# Designing a nanobody against a glycine cleavage H protein

A lysine in an exposed loop is the signature of the glycine cleavage system H protein, where it normally carries the lipoyl cofactor. The target here was an H protein from Lactobacillaceae, and the binder was a 126-residue nanobody. All structures and binding effects were computed, not measured.

Target: MATTYFWQDELAAGQIRLGLTQEAQETLGKIKYVDLPTIGASLTTGKPFLSVEAEKAVLDLEAPLAGTIVDVHQELSDKPALLDETDHNQNWVVTVSTK

Starting nanobody: EVQLQASGGGLVQAGGSLRLSCAASGRTDSIKTVAWFRQAPGKEREFVTAIFLEIGASSYTDSVKGRFTISRDNAKNTVYLEMNSLKPEDTAVYYCATSEDNLLEDYGDPEKYDYWGQGTQVTVSS

Predicted structure:
């Protein structure tokens, strides 16, 4: 089973919040820039949905599930360092509807 | 223990498209990084793109971003390189390579790859 870079929190039935795991943070180093997707975008498992510029690499990250983006952590555009925090209320990226 | 077969090259006009395939056989469950490199006549082998299979991520050299897409079909143990908007400077022999490691800091270093396929020639005419 492959290591995943995203934790998944169920906020409500069919609404999953995604953020970077501690493993992702340690592997990538500090996040310098995030190219956020837009609300309404569709995610397909295994297809890229997020681009990050980190200390160790510039990567396109694949979606861990399928669904439609219903919320985006817009503050990350100005404060990408929030992705280095441990609190899921701070290091989240998107909320996805899986219905 | 891993054999790689690169294919799909050919001759195309500038602006054209090609799809390369890198089919893996043998002990494929150990592969974590797959990359494409290319080598033009008289030049060193250079990094094009990599996919990090365990992580679910990819990276591209700047000159191919937006034009090339790396993807995978795990059921076929095959990685693809879709090349669009091809330019004469993309002319090269393209090689695929694999590593048993996640090469997040070293993906551009050919010496870090364990297995290499035969090349497939891509020629882009102006």
């Amino acid at each position: 089973m492959a290591t995943t870079y995203f934790w998944q929190d169920e906020l409500a039935a069919g609404q999953i919040r995604l953020g970077l795991t501690q493993e992702a943070q340690e592997t990538l180093g500090k996040i310098k820039y995030v190219d956020l997707p837009t609300i309404g975008a569709s995610l397909t498992t295994g297809k890229p949905f997020l681009s990050v510029e980190a200390e160790k690499a510039v990567l396109d990250l694949e979606a861990p599930l399928a669904g439609t983006i219903v919320d985006v952590h817009q503050e990350l555009s100005d404060k990408p360092a929030l992705l280095d925090e441990t609190d899921h209320n701070q290091n989240w990226v998107v909320t996805v509807s899986t219905k | 223990e891993v054999q790689l077969q690169a294919s799909g090259g050919g001759l195309v006009q500038a602006g054209g498209s090609l799809r390369l395939s890198c089919a893996a056989s043998g002990r494929t469950d150990s592969i974590k990084t797959v990359a494409w490199f290319r080598q033009a006549p008289g030049k060193e082998r250079e990094f094009v793109t990599a996919i990090f299979l365990e992580i679910g991520a990819s990276s591209y050299t700047d000159s191919v971003k937006g034009r090339f897409t790396i993807s995978r079909d795990n059921a076929k143990n095959t990685v693809y390189l879709e090349m669009n908007s091809l330019k004469p400077e993309d002319t090269a022999v393209y090689y695929c390579a694999t590593s048993e490691d996640n090469l997040l800091e070293d993906y551009g270093d050919p010496e870090k790859y364990d297995y290499w396929g035969q090349g497939t020639q891509v020629t882009v005419s102006s």

Numbering runs sequentially along each chain, without an antibody scheme.

The site ran from that lysine, Lys56, along a strand spanning Ala57 to Glu62, and included Tyr5 in a loop and Thr27 in a helix. The nanobody's CDR2 loop paired with the strand through backbone hydrogen bonds, Gly56 to target Glu62 and Ser58 to target Asp60, while Ser59 bonded to the backbone of target Val58. Binder Phe52, Ala57 and Leu104 gathered around target Leu59. Binder Arg72 and Glu105 formed salt bridges with target Glu62 and Lys56, respectively.

Every edit was in the nanobody. Each variant was built on and compared with the baseline, the best design at that point.

## p.Ile55Leu and p.Glu111Gly

Leucine at 55 with glycine at 111 was predicted to be tolerated, and the baseline stood. In CDR2, Leu55 lay against target Tyr5 as isoleucine had, both offering a hydrophobic surface to the ring. Position 111 in CDR3 made no lasting contact either way.

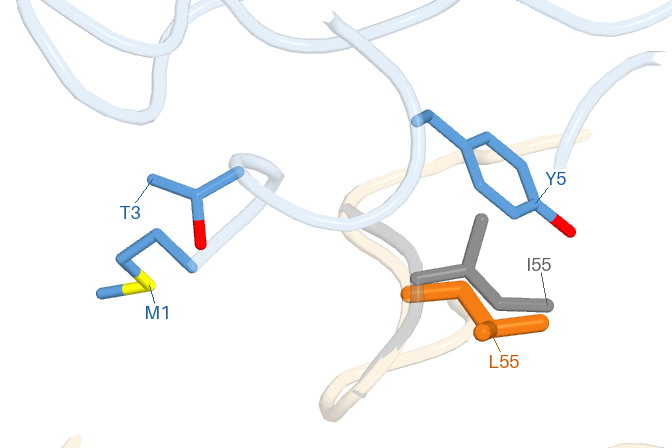
Binder p.Ile55Leu near target Met1, Thr3 and Tyr5, with the old side chain gray, the new one orange and target residues blue. In every panel, a dashed line is a polar contact in that particular model; the discussion ignores those that don't recur across predictions.

## p.Gly56Phe, p.Ser59Gln and p.Leu104Gln

With Phe56, Gln59 and Gln104, predicted affinity decreased sharply. No reliable binding arrangement emerged. The original residues had supplied hydrogen bonds to target Glu62 and Val58 and hydrophobic contact with Thr27 and Leu59. Crowding at the strand or polarity beside Leu59 could have been responsible.

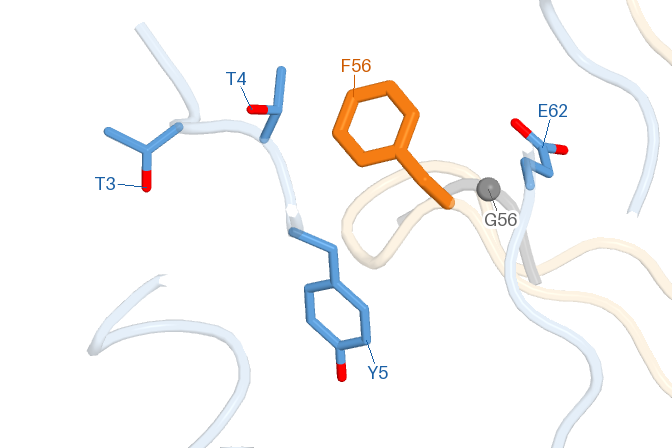
p.Gly56Phe with target Thr3, Thr4, Tyr5 and Glu62.

## p.Ala57Val, p.Ser58Thr and p.Ser59Arg

Enlarging CDR2 positions 57 to 59 was computed to be highly unfavorable. The complex could not be modelled confidently. The small originals had followed target Leu59, Asp60 and Val58, respectively, so added bulk may have held the backbones apart.

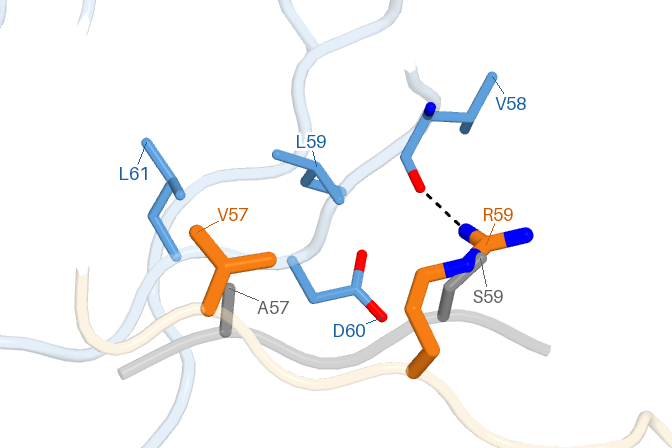
p.Ala57Val and p.Ser59Arg along target Val58, Leu59, Asp60 and Leu61.

## p.Ile55Leu and p.Asn102Glu

Pairing Leu55 with Glu102 left predicted affinity essentially unchanged, so neither was kept. Leu55 again rested on target Tyr5. In CDR3, Asn102 had no regular partner, and glutamate only grazed that tyrosine.

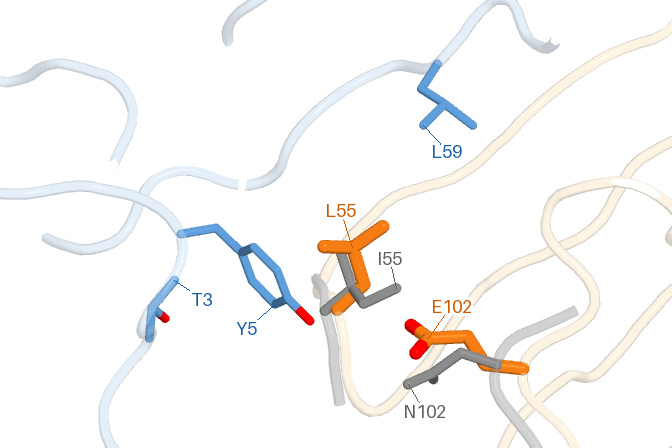
p.Ile55Leu and p.Asn102Glu with target Thr3, Tyr5 and Leu59.

## p.Phe52Tyr and p.Gly56Asn

Tyr52 together with Asn56 was predicted to be severely damaging. The nanobody's placement became uncertain. Phe52 had covered target Leu59, where an added hydroxyl might lack a partner. Gly56, bonded to target Glu62, may have needed a backbone shape that glycine adopts most easily.

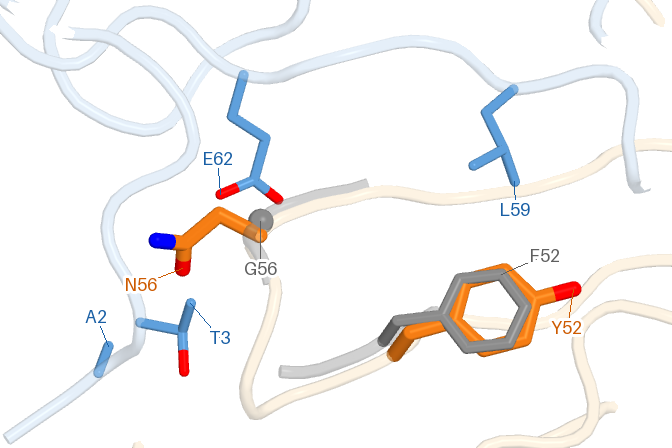
p.Gly56Asn and p.Phe52Tyr with target Ala2, Thr3, Leu59 and Glu62.

## p.Glu54Tyr and p.Ser58Gly

Introducing Tyr54 and Gly58 into CDR2 decreased predicted affinity. Glu54 had only brushed target Thr3, whereas tyrosine settled against Tyr5, and Gly58 retained the backbone bond to Asp60. These contacts did not explain the loss, though glycine may have loosened the paired segment.

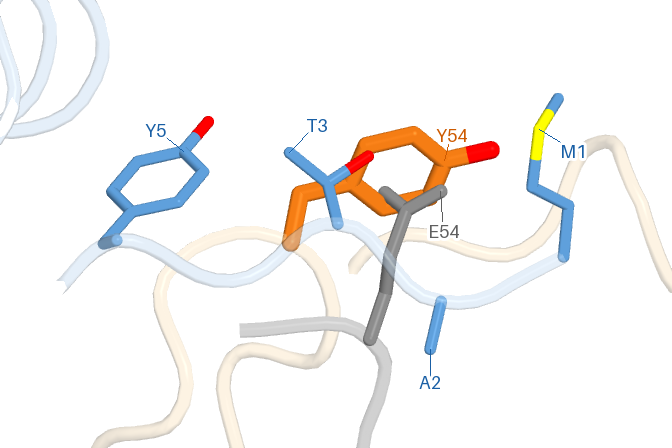
p.Glu54Tyr with target Met1, Ala2, Thr3 and Tyr5.

## p.Ile55Leu, p.Gly56Arg and p.Ala57Gly

The combination of Leu55, Arg56 and Gly57 was computed to be very unfavorable. It yielded no trustworthy complex. Since Leu55 had been tolerated, suspicion fell on the long arginine at the backbone link to target Glu62, or on losing alanine's methyl group against Leu59.

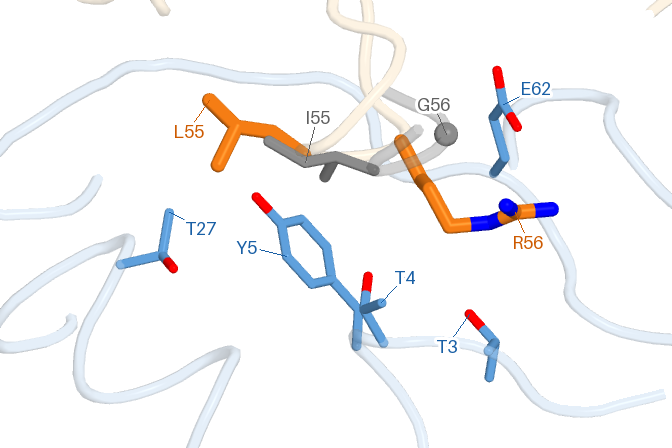
p.Gly56Arg and p.Ile55Leu with target Thr3, Thr4, Tyr5, Thr27 and Glu62.

## p.Ile55Leu, p.Tyr107Arg and p.Glu111Gly

Leu55, Arg107 and Gly111 together were predicted to be advantageous, and all three entered the baseline. Leu55 stayed on target Tyr5, and Gly111 had no stable partner. Because that pair alone had been neutral, the gain pointed to Arg107 in CDR3, at least in their company.

Tyr107 had skimmed target Ala57, and arginine lightly touched both Ala57 and Lys56. Such faint contact explained little, although added positive charge might have suited this acidic target.

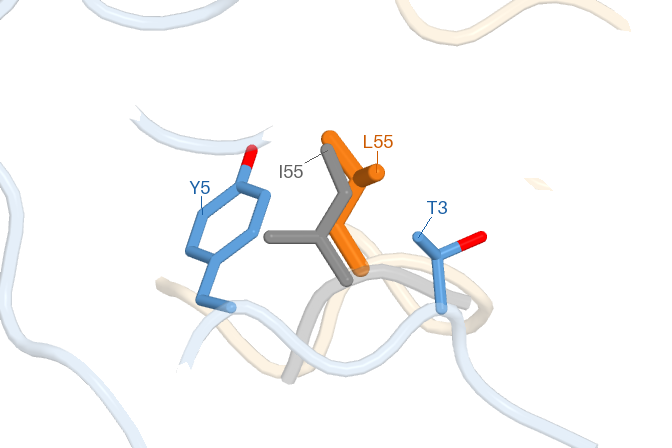
p.Ile55Leu beside target Thr3 and Tyr5.

## p.Ser58Arg and p.Arg107Trp

Predicted affinity decreased steeply with Arg58 and Trp107. No dependable binding geometry was found. Ser58 had bonded to target Asp60 through its backbone, so a nearby acid was no guarantee that arginine would fit. Tryptophan also removed the newly acquired charge near target Lys56 and Ala57.

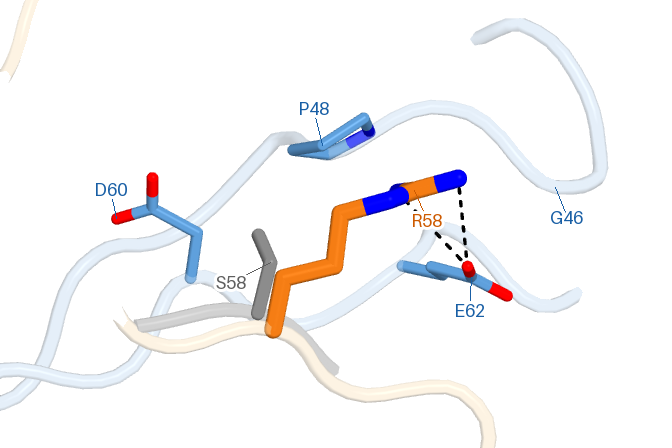
p.Ser58Arg with target Gly46, Pro48, Asp60 and Glu62.

## p.Phe52Asp, p.Leu53Phe and p.Glu105Arg

The variant bearing Asp52, Phe53 and Arg105 was predicted to be heavily damaging. Its position on the target was unresolved. Leu53 had made no persistent contact, but aspartate replaced the ring on target Leu59 with a charge, and arginine reversed the charge facing target Lys56. Either could plausibly have disrupted binding.

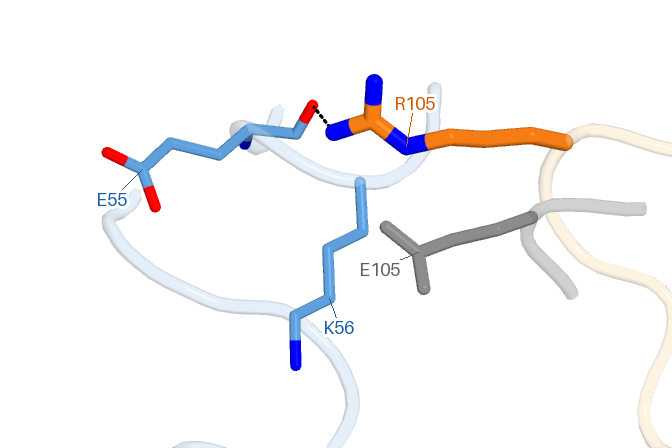
p.Glu105Arg with target Glu55 and Lys56.

## p.Phe52Pro, p.Ser59Phe and p.Leu104Val

Substituting Pro52, Phe59 and Val104 was computed to be strongly unfavorable. Pro52 lost touch with target Leu59. Phe59 traded serine's bond to Val58 for contact with target Ala57 and Leu59, which Leu104 had covered in this baseline. The shorter Val104 only just reached target Tyr5 and Thr27.

Elsewhere, binder Ala57 met target Tyr5, binder Tyr60 hydrogen-bonded to target Val58 and Asp60, and binder Glu105 left Lys56. The strand pairing appeared to have slipped, and the new contacts did not compensate.

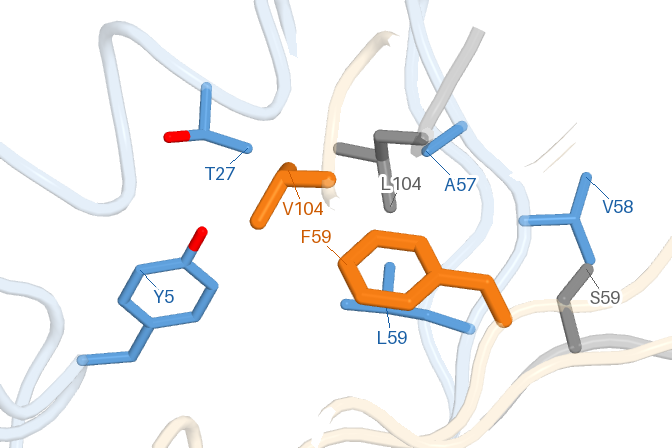
p.Ser59Phe and p.Leu104Val with target Tyr5, Thr27, Ala57, Val58 and Leu59.

## p.Leu55Gly and p.Ser58Gly

Glycines at 55 and 58 brought a decrease in predicted affinity. Leucine's firm contact with target Tyr5 gave way to glancing contact with Thr3, Thr4 and Tyr5, while the backbone bond from 58 to Asp60 survived. Lost hydrophobic surface and added flexibility were both possible causes.

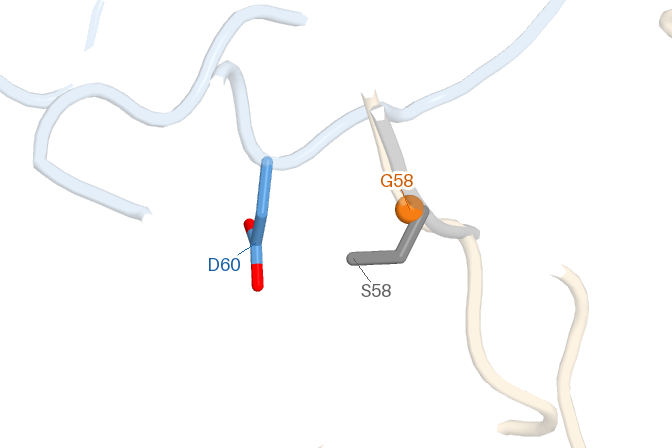
p.Ser58Gly beside target Asp60.

## p.Ser30Thr and p.Leu55Ile

With Thr30 and the return of Ile55, predicted affinity increased, and this variant became the baseline. Position 30 in CDR1 made no sustained contact before or after. Isoleucine reached target Thr27 as well as Tyr5, suggesting a fuller fit. However, the two isomers had earlier seemed interchangeable, and an indirect contribution from Thr30 could not be excluded.

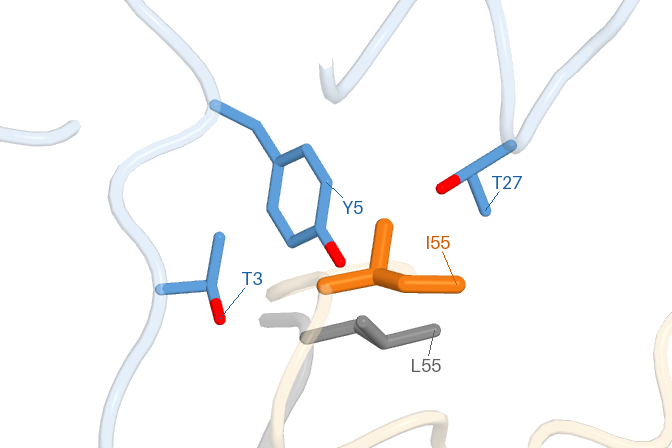
p.Leu55Ile with target Thr3, Tyr5 and Thr27.

## p.Ser59Pro and p.Arg107Leu

Pro59 alongside Leu107 was predicted to be very damaging. Proline, with neither a hydroxyl nor a backbone NH, lost the bond to target Val58 and merely brushed Val58 and Leu59. Leu107 gave up arginine's light contact with target Lys56 and Ala57. Both losses may have mattered.

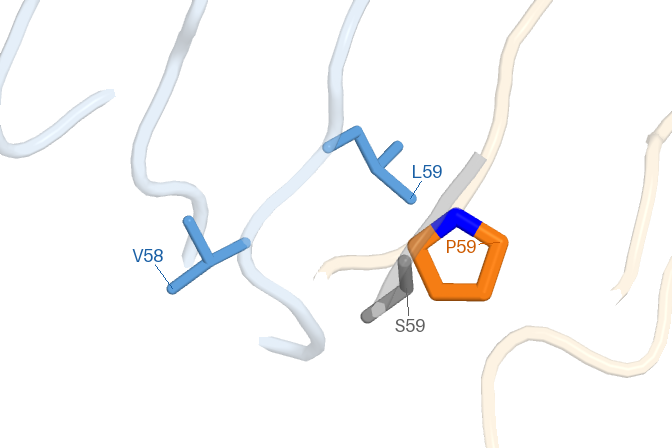
p.Ser59Pro with target Val58 and Leu59.

## p.Ile55Val, p.Leu104Asp and p.Glu105Ser

Changing to Val55, Asp104 and Ser105 caused a large decrease in predicted affinity. No convincing complex remained. Valine offered less surface to target Tyr5 and Thr27, aspartate introduced charge where leucine had met Thr27 and Leu59, and serine removed the acid beside Lys56. Their effects could not be separated.

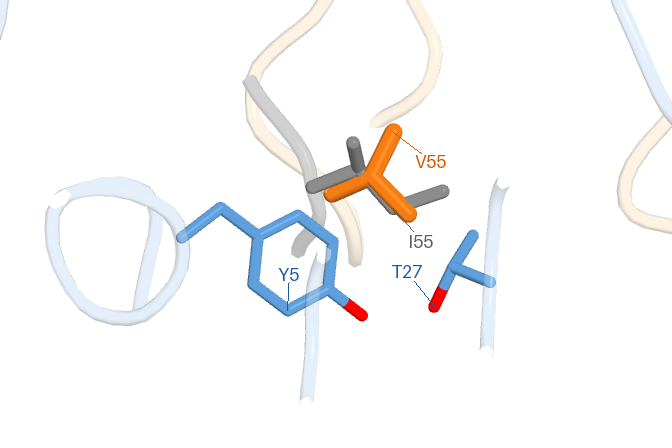
p.Ile55Val with target Tyr5 and Thr27.

## p.Ala57Glu, p.Ser58Ala and p.Arg107Phe

Glu57, Ala58 and Phe107 were computed to be deeply unfavorable together. The binding mode was left undetermined. Glutamate might have buried a charge where alanine had met target Leu59. The variant also lacked the hydroxyl at 58, beside target Asp60, and the arginine near Lys56.

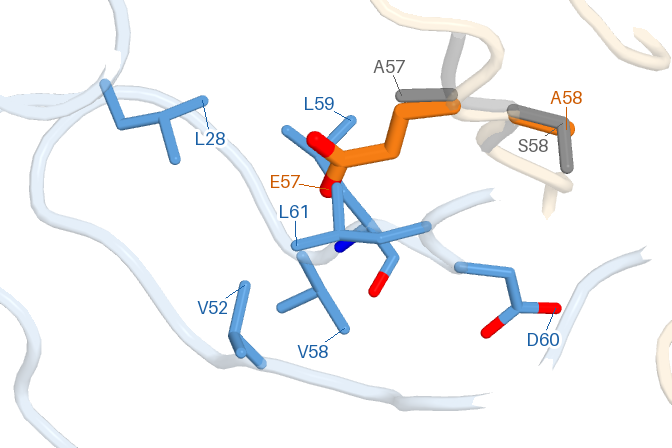
p.Ala57Glu and p.Ser58Ala laid onto the earlier design's pose, with target Leu28, Val52, Val58, Leu59, Asp60 and Leu61.

## The resulting design

The best design was the baseline carrying p.Ser30Thr, p.Tyr107Arg and p.Glu111Gly, with position 55 back to isoleucine. Its predicted binding was far better than the start's, and its interface was modelled with moderate confidence.

Final nanobody: EVQLQASGGGLVQAGGSLRLSCAASGRTDTIKTVAWFRQAPGKEREFVTAIFLEIGASSYTDSVKGRFTISRDNAKNTVYLEMNSLKPEDTAVYYCATSEDNLLEDRGDPGKYDYWGQGTQVTVSS

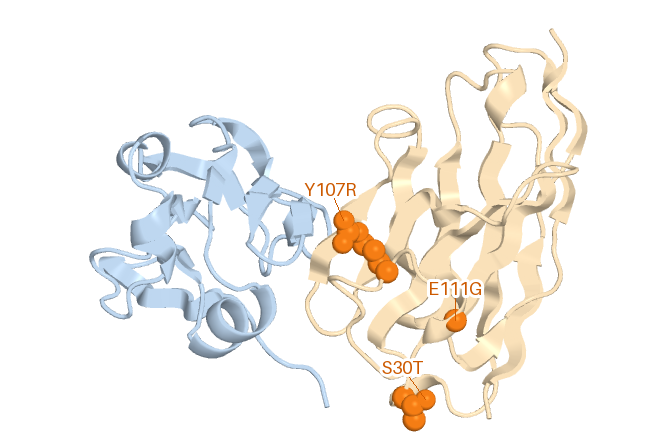
The final complex, with the target pale blue, the binder pale orange and side chains differing from the start as orange spheres.

## What this target wants from a binder

The predictions favored close pairing with the target strand from Val58 to Glu62, through small binder residues: Gly56, Ala57, Ser58 and Ser59. Around target Leu59 they favored hydrophobic Phe52 and Leu104, and against Tyr5 a branched aliphatic residue at 55, with isoleucine also reaching Thr27.

At the margins, the best model kept binder Arg72 paired with target Glu62 and binder Glu105 against Lys56, though the latter's salt bridge was no longer evident. Arginine was preferred at 107 despite its slight contact.

The predictions argued against bulk or proline in the paired segment, glycine at 55 or 58, polar or charged groups against Leu59, and losing the acid at 105. These cautions came from combined edits, so each remained an inference about the individual position.